# Reshaping a nanobody's interface with a UPF0235 protein

The starting design is a 118-residue nanobody that sits against a helix and the N-terminal segment of its target, the UPF0235 protein CU100_00970 from Phyllobacterium. All structures and binding effects here are computed predictions, not measurements.

Target sequence: MALWFREELDGIILFVRLTPRSAKDAIKGIKAAESGRYHLQVRVRAVPEDGKANLALVRLLSKWLDVAVRDMTIVSGATSRLKHIKISGDAEELALKLAALAPPET

Starting design: QVQLQESGGGLVQAGGSLRLSCAASGSTSSIWLMGWYRQAPGKEREFVAAITSSGRTRYADSVKGRFTISRDNAKNTVYLQMNSLKPEDTAVYYCAVGTGNSRLFSYWGQGTQVTVSS

This is the structural model for those sequences.
């Protein structure tokens, strides 16, 4: 079972593992951490300093989901590679977007 | 726990139609999201269509206008009406169900084969 997001009343919480200083900005897939929790693997070119990688992450997700940057907030893990990102909006519409866009597990 | 039973697959000529069904049983009161994925030999499993408990739908571009997803909430059953079938629609079709709160899809069917001959 893959648990990489959570529904909330006014949106979703996305569970992300961020890899900064990568060659390209990319969304790579869903993998389990050692804890057994799953995370969306995201790579950004930005360095992990002064919020630069966090901004790059939010901009990449904004384009990927077609959701405004202002509707995204890092609610956990601002200084960690393992992050929870609140995406505000209609949870059903967001879930349908994720179903169509998320890399399938193999 | 949710159990899924798929039906309706088979062999059909190009241009034909099939209707897939997937009945969910067990702890079904929290079923929020139901959907269909497919996997052709040598390819990755791909999204086909999904439907929410309120009836909102989304389709892969490759099936828009040809496939219709629907659900019967009283029966906890999701359907895929597949019209104007093409050989490239040949795949194993998987039913998937999400119960909300913490997962997109938590339960998967065993799959049903759809083969479209030219």
């Amino acid at each position: 079972m893959a648990l990489w997001f959570r529904e909330e009343l006014d949106g979703i919480i996305l569970f992300v593992r961020l890899t900064p200083r990568s060659a390209k900005d990319a969304i790579k897939g869903i993998k389990a951490a050692e804890s057994g929790r799953y995370h969306l693997q995201v790579r950004v070119r930005a360095v992990p300093e002064d919020g630069k990688a966090n901004l790059a992450l939010v901009r990449l997700l904004s384009k990927w989901l077609d959701v405004a940057v202002r509707d995204m907030t890092i609610v956990s893990g601002a200084t960690s590679r393992l992050k929870h990102i609140k995406i505000s909006g209609d949870a059903e519409e967001l879930a349908l977007k994720l179903a169509a866009l998320a890399p399938p597990e193999t | 726990q949710v159990q899924l039973q798929e039906s309706g697959g088979g062999l059909v000529q190009a241009g034909g139609s099939l209707r897939l069904s997937c009945a969910a049983s067990g702890s079904t009161s929290s079923i929020w999201l139901m959907g269909w994925y497919r996997q052709a030999p040598g390819k990755e499993r791909e999204f086909v269509a999904a439907i929410t408990s309120s009836g909102r739908t989304r389709y892969a571009d490759s099936v828009k206008g040809r496939f219709t997803i629907s659900r019967d909430n009283a029966k906890n059953t999701v359907y895929l009406q597949m019209n104007s079938l093409k050989p490239e629609d040949t795949a194993v079709y998987y039913c998937a169900v999400g119960t909300g709160n913490s997962r997109l899809f938590s339960y998967w069917g065993q799959g049903t084969q759809v083969t479209v001959s030219s």

Numbering runs sequentially along each chain, without an antibody scheme. In the binder's CDR2 loop, Thr52, Ser53 and Ser54 hydrogen-bond to target Glu92, Arg56 forms a salt bridge with target Asp90, and Arg58 lies along the helix. Framework residues Tyr37 and Phe47 meet that helix around target Ala99. Trp32 of CDR1 spans the helix and the strand carrying target Phe5 and Glu7, while CDR3 reaches from the helix to the N-terminus.

Each round makes replacements in the baseline, the best binder so far.

## Asn101Asp, Arg103Tyr and Leu104Arg

What is the net effect of Asn101Asp, Arg103Tyr and Leu104Arg? A net gain in predicted binding, so this variant becomes the baseline.

The pose shifts, and binder residue 101 moves its backbone hydrogen bond from target Glu7 to Ala2. Tyr103 lies against target Leu3, Phe5 and Glu7 and hydrogen-bonds to Glu7 and Trp4, where arginine touched Met1 and Leu3. Arg104 leaves leucine's site near target Phe5 for Trp4, Ile30 and a salt bridge with Glu105. CDR3 seems better seated, though no single replacement can be credited.

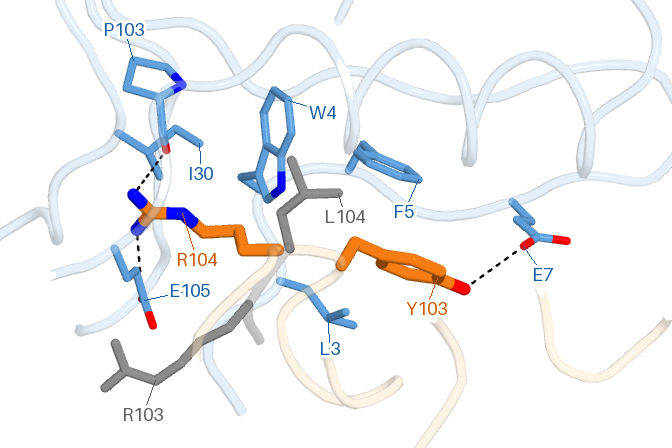
Leu104Arg and Arg103Tyr, with the old binder laid onto the new pose, old side chains gray, new ones orange, and target residues including Trp4, Phe5, Glu7 and Glu105 blue. Here and below, any dashes link polar atoms that lie close in one sampled model; a bond that most other predictions lack is treated as absent in the text.

## Arg58Tyr and Arg104Ile

Should Arg58Tyr with Arg104Ile count as an upgrade or a downgrade? A large predicted downgrade, and the baseline stands.

The variant cannot be placed reliably on the target, so its contacts are unknown. Isoleucine cannot reproduce Arg104's salt bridge with target Glu105, which may contribute, but the tyrosine could also be responsible.

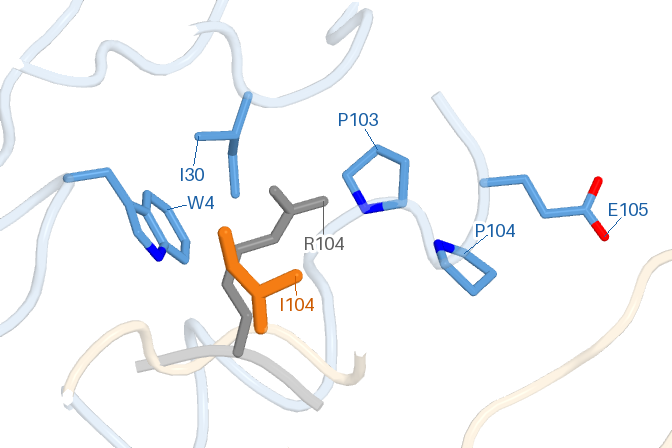
Arg104Ile with target Trp4, Ile30 and Glu105.

## Arg58Leu and Gly100Arg

Do Arg58Leu and Gly100Arg help or hurt? They help predicted binding, and both are carried forward.

Leu58 keeps the contacts with target Leu96 and Lys97 while removing a positive charge from beside that lysine. Where glycine only grazed target Leu3, Arg100 forms salt bridges with target Glu7 and Glu92. Either improvement in charge matching could account for the gain.

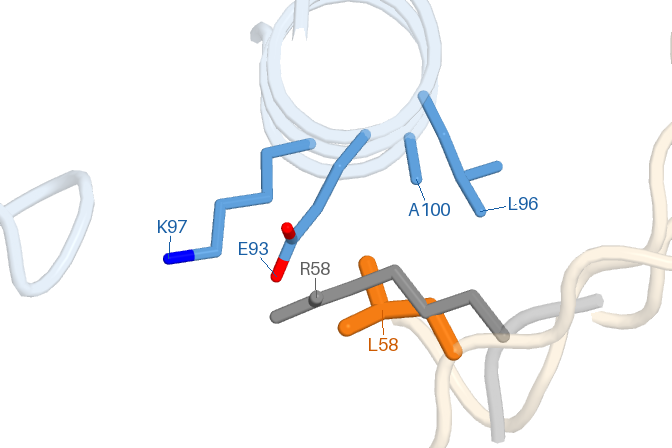
Arg58Leu with target Glu93, Leu96, Lys97 and Ala100.

## Ser54Leu and Tyr103Phe

What happens when Ser54Leu and Tyr103Phe are introduced? Predicted binding decreases, so neither is kept.

Each removes a hydroxyl that bonds to a glutamate. Leu54 merely rests against target Glu92, and Phe103 keeps most of the ring contacts but loses target Ala95 and the hydrogen bond to Glu7. Depriving these acids of polar partners is a plausible cost, though the replacements need not share it equally.

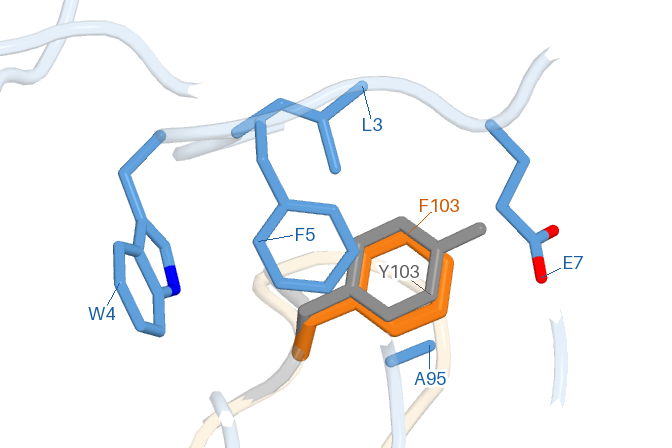
Tyr103Phe with target Leu3, Phe5, Glu7 and Ala95.

## Arg56His, Thr57Tyr and Leu58Ile

Would Arg56His, Thr57Tyr and Leu58Ile be a gain or a loss? A predicted loss, leaving the baseline unchanged.

His56, shorter and mostly uncharged, gives up arginine's salt bridges with target Asp90 and Glu92 and finds little in return. That is the likeliest cause, since binder residue 57 still only skims target Leu96, and Ile58 touches the same residues as leucine.

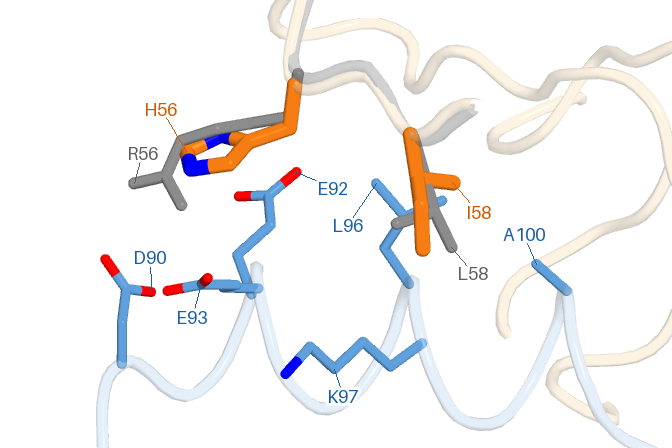
Arg56His and Leu58Ile with target Asp90, Glu92, Leu96 and Lys97.

## Tyr103Arg and Arg104Leu

Does the pairing of Tyr103Arg and Arg104Leu hurt or help? It hurts predicted binding badly and is discarded.

Both restore starting residues. Arg103 forms a salt bridge with target Glu7, but the backbone hydrogen bonds from binder residues 102 and 103 to target Trp4 disappear. Leu104 keeps arginine's neighbours without its salt bridge to target Glu105. The new charge pair apparently cannot compensate for a loosened loop.

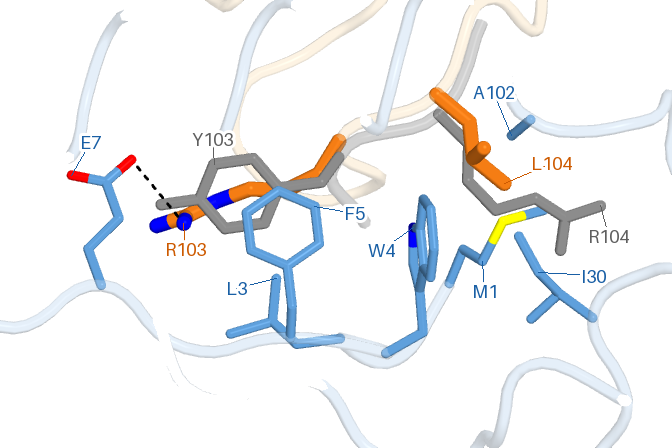
Tyr103Arg and Arg104Leu with target Trp4, Phe5, Glu7 and Ile30.

## Arg56Phe and Ser102Lys

What is the net effect of altering the baseline with Arg56Phe and Ser102Lys? A large net loss in modelled binding, so both are dropped.

Phe56 replaces salt bridges with a nonpolar ring against target Asp90, Glu92 and Glu93, probably a poor match for so acidic a patch. In CDR3, Lys102 and its neighbour Tyr103 lose their backbone hydrogen bonds to target Trp4. Either site could drive the loss.

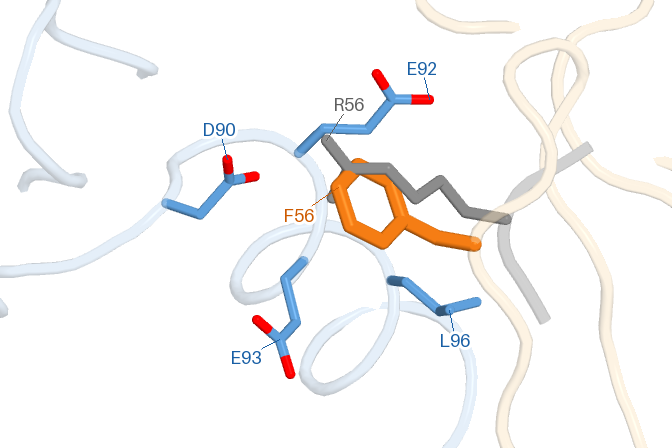
Arg56Phe with target Asp90, Glu92 and Glu93.

## Leu33Asp and Leu58Phe

Is the variant with Leu33Asp and Leu58Phe an upgrade or a downgrade? A steep predicted downgrade, and the baseline stays.

No dependable pose emerges, so contacts cannot explain the result. Aspartate might bring a charge near the nonpolar target Leu96 and Ala99, or phenylalanine might be too bulky for Leu58's place on the helix.

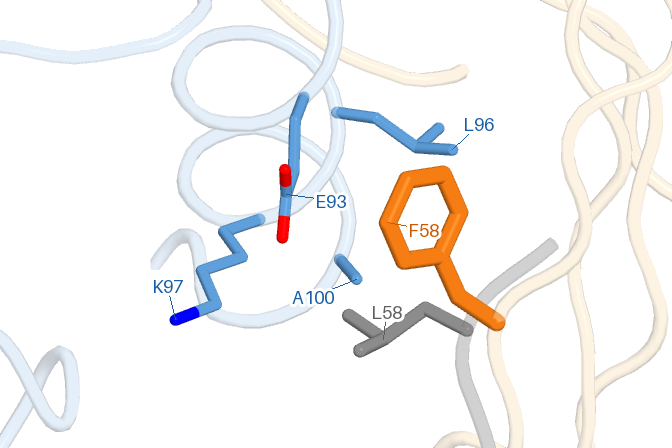
Leu58Phe with target Leu96, Lys97 and Ala100.

## Thr52Ser, Thr57Arg and Ser102Gly

Do Thr52Ser, Thr57Arg and Ser102Gly help or hurt? They hurt computed binding greatly, and none is kept.

Ser52, lacking threonine's methyl group, loses the contact with target Leu96 and the hydrogen bond to Glu92. Gly102 loses the backbone bond to target Trp4, perhaps because glycine makes the loop more flexible. Arg57 stays peripheral, so the other replacements are the likelier causes.

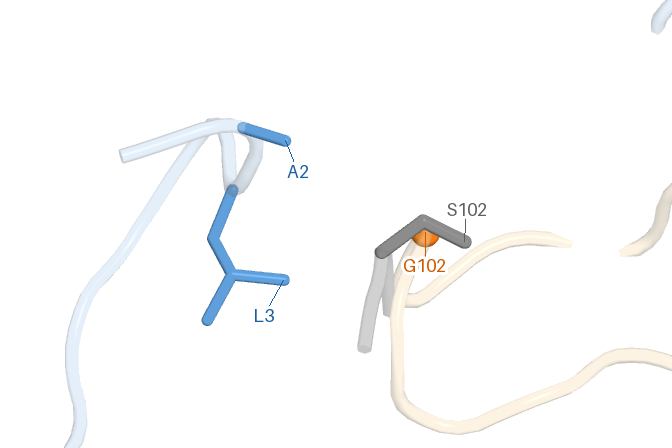
Ser102Gly with target Ala2 and Leu3.

## Ser102Trp and Arg104Tyr

What happens to binding with Ser102Trp and Arg104Tyr? It is predicted to fall sharply, and the baseline holds.

Trp102 keeps its backbone bond and adds contacts with target Leu3 and Tyr38. Tyr104, however, gives up target Trp4 and the salt bridge with Glu105, bonding to nearby target backbone instead. Binder Arg100 also loses target Glu7. The new rings seem to disturb more useful interactions than they create.

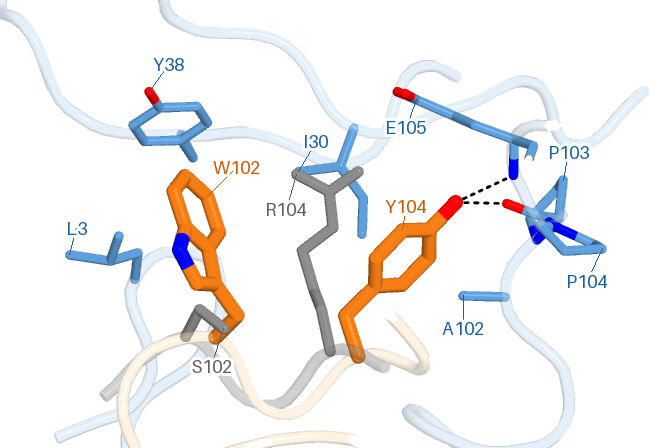
Arg104Tyr and Ser102Trp with target Leu3, Ile30, Tyr38 and Glu105.

## Thr52Val and Phe105Met

Would Thr52Val with Phe105Met be a gain or a loss? A predicted gain, and both enter the baseline.

Valine has threonine's branched shape with a methyl in place of the hydroxyl. It gives up the hydrogen bond to target Glu92 but fits against that residue and Leu96. Met105 only brushes target Ala99, whereas phenylalanine rested on Ala100. Nonpolar packing at binder position 52 may help, but the contacts do not clearly explain the gain.

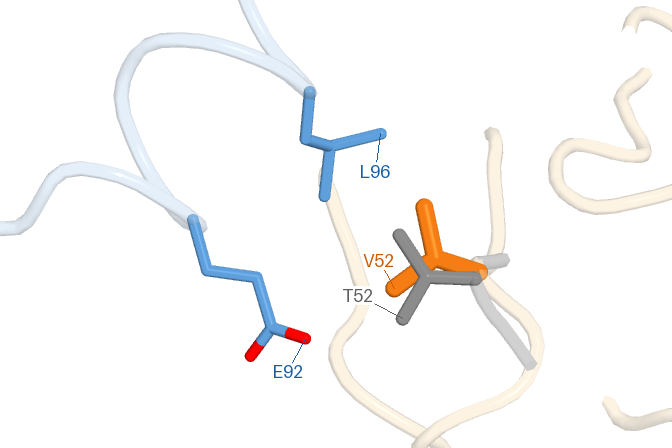
Thr52Val with target Glu92 and Leu96.

## Arg56Gln and Arg100Lys

Does combining Arg56Gln and Arg100Lys hurt or help? Neither: predicted binding is about the same, and the baseline is retained.

Lys100 preserves the salt bridge with target Glu7. Gln56 loses those with target Asp90 and Glu92 but settles against Glu93 and Leu96. This suggests that charge at binder position 56 is dispensable when suitable contacts replace it.

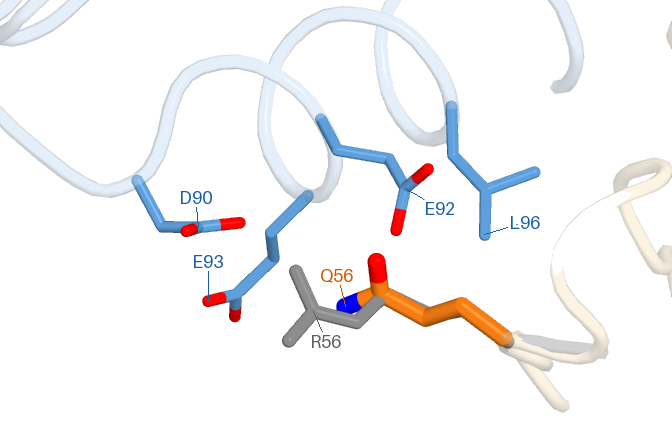
Arg56Gln with target Asp90, Glu92, Glu93 and Leu96.

## Leu33Ile and Tyr103Phe

What is the net effect of Leu33Ile and Tyr103Phe? Essentially none on predicted binding, so neither is adopted.

Ile33 touches target Leu96 instead of Ala99. Phe103 loses the hydrogen bond to target Glu7 but keeps its ring contacts and backbone bond, while binder Arg56 gains a salt bridge with target Glu93. The tyrosine hydroxyl thus looks expendable, which points to Ser54Leu in the earlier pairing, although compensation here is possible.

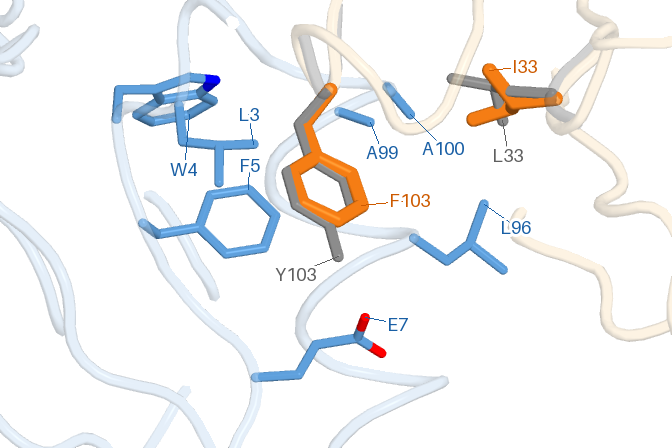
Tyr103Phe and Leu33Ile with target Phe5, Glu7, Leu96 and Ala99.

## Leu33Trp and Thr57Trp

Should Leu33Trp with Thr57Trp be considered an upgrade or a downgrade? A large modelled downgrade, and both are set aside.

Trp33 still touches target Ala99, and Trp57 hardly reaches the target. Elsewhere, binder Trp32 loses target Ala99, Ser102 loses its bond to target Trp4, and Tyr103 loses target Leu3, although Arg100 regains target Glu92. The added bulk may push other interface residues out of position.

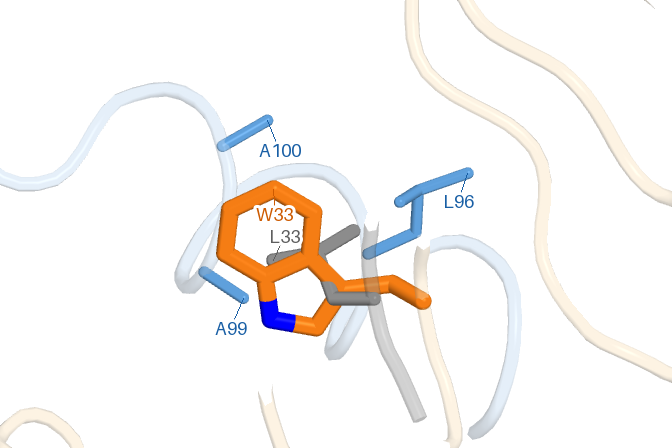
Leu33Trp with target Leu96, Ala99 and Ala100.

## Arg100Tyr and Asp101Val

Do Arg100Tyr and Asp101Val help or hurt? They hurt predicted binding and are not carried forward.

Tyr100 finds no lasting contact to replace the salt bridge with target Glu7, and Val101 loses the backbone bond to target Ala2. Binder Tyr103 also lets go of target Glu7, so leaving that acid without its partners is a likely cost.

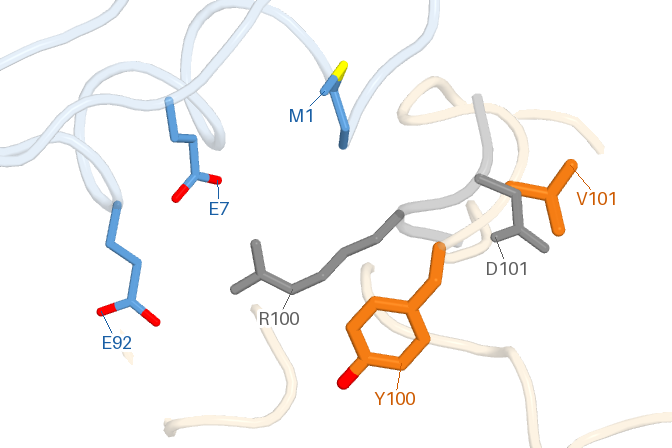
Asp101Val and Arg100Tyr with target Met1, Glu7 and Glu92.

## Leu33Met, Ala50His and Arg104Val

What happens when Leu33Met, Ala50His and Arg104Val are introduced? Predicted binding drops steeply, and the baseline remains.

The pose is too uncertain to supply an explanation. Histidine may crowd the space between binder Ala50 and the helix, and valine may be too short to reach target Trp4 and Ile30 as Arg104 does. An effect of Met33 near target Ala99 cannot be excluded.

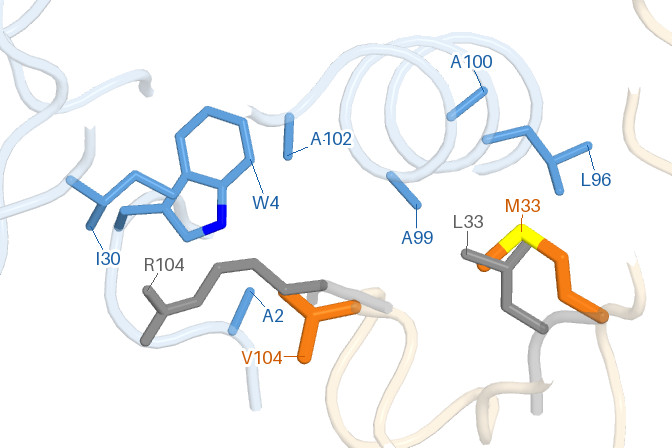
Arg104Val and Leu33Met with target Trp4, Ile30, Leu96 and Ala99.

## Arg100Tyr and Asp101Tyr

Would Arg100Tyr with Asp101Tyr be a gain or a loss? A computed loss, so neither is kept.

Neither tyrosine engages the target steadily. The salt bridge with target Glu7 and the backbone bond to Ala2 vanish, and binder Tyr103 again parts from target Glu7. The repetition implicates Arg100Tyr, though binder position 101 changes both times too.

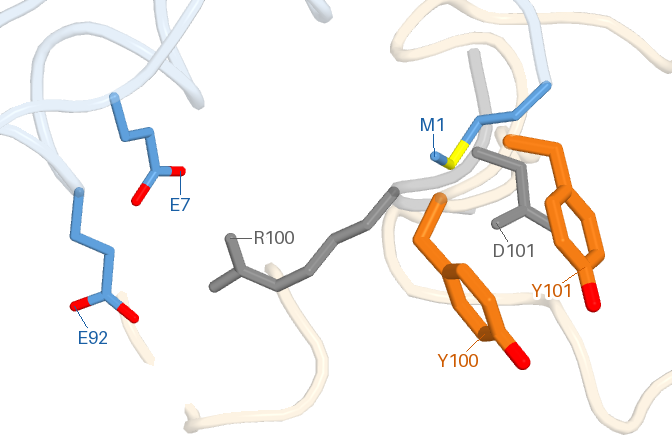
Asp101Tyr and Arg100Tyr with target Met1, Glu7 and Glu92.

## Ser54His and Arg56Gly

Does Ser54His together with Arg56Gly hurt or help? It hurts predicted binding, and the baseline is unchanged.

His54 fails to keep serine's hydrogen bond to target Glu92, and Gly56 has no side chain to pair with target Asp90 or Glu92. Unlike glutamine, glycine offers almost no substitute contact, which probably weakens CDR2's hold.

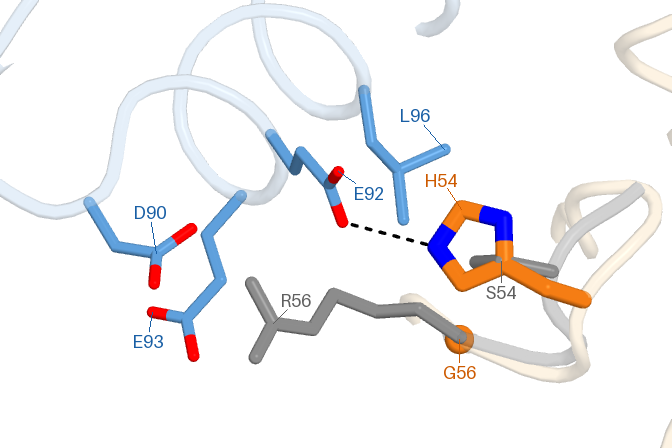
Arg56Gly and Ser54His with target Asp90, Glu92 and Leu96.

## Asp101Pro and Tyr103Leu

What is the net effect of Asp101Pro and Tyr103Leu? A net loss in predicted binding, so both are dropped.

Pro101 preserves the backbone bond to target Ala2. Leu103 touches target Ala2 and Phe5 but loses Leu3 and the bonds to Trp4 and Glu7, and binder Arg100 loses its salt bridge. Since phenylalanine preserves more of this arrangement, an aromatic ring may be what seats the loop.

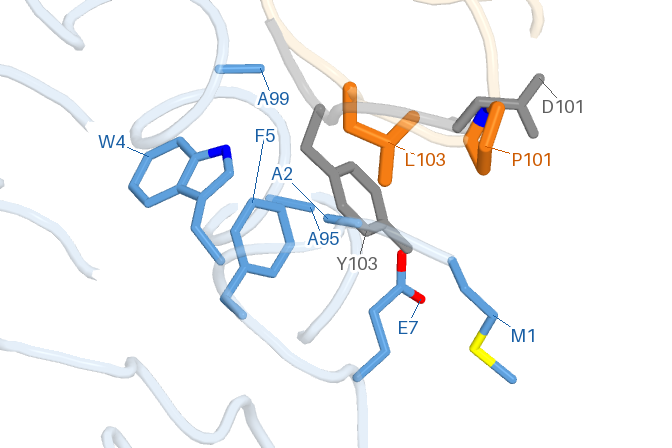
Tyr103Leu and Asp101Pro with target Ala2, Trp4, Phe5 and Glu7.

## The resulting design and what the target wants

The best design carries Thr52Val, Arg58Leu, Gly100Arg, Asn101Asp, Arg103Tyr and Leu104Arg. It is predicted to bind far better than the start, with a confidently modelled interface.

Final design: QVQLQESGGGLVQAGGSLRLSCAASGSTSSIWLMGWYRQAPGKEREFVAAIVSSGRTLYADSVKGRFTISRDNAKNTVYLQMNSLKPEDTAVYYCAVGTRDSYRMSYWGQGTQVTVSS

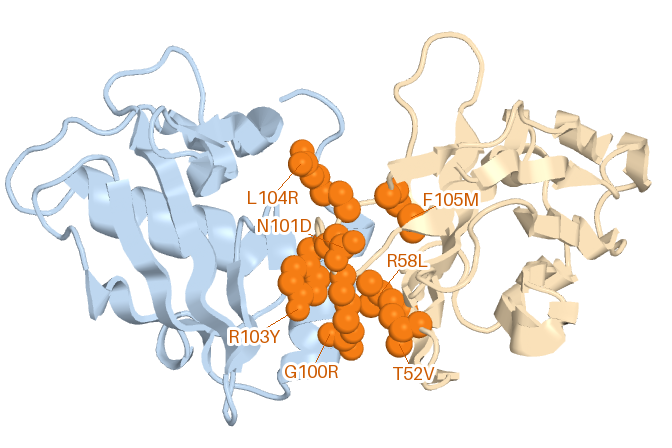
The whole final complex, with the target pale blue, the binder pale orange and side chains that differ from the start as orange spheres.

Along the target's N-terminal segment, the predictions favor a CDR3 whose Asp101, Ser102 and Tyr103 make backbone hydrogen bonds to target Ala2 and Trp4. They favor arginine or lysine at binder position 100 facing target Glu7, an aromatic ring at 103 over target Leu3 and Phe5, and arginine at 104 against target Trp4 and Ile30.

Along the helix, they favor moderately sized nonpolar side chains at binder positions 33, 52 and 58, around target Leu96 and Ala99, beside the binder's unchanged Trp32, Tyr37 and Phe47. The acidic patch at target Asp90 and Glu92 suits a small hydrogen-bond donor at binder position 54 and a long polar residue, arginine or glutamine, at 56.

Because every round combines replacements, these preferences remain inferences. The predictions argue against a positive charge beside target Lys97, great bulk or a negative charge at binder position 33, replacing binder Ser102 or Arg104, and leaving target Glu7 or Glu92 without a polar partner.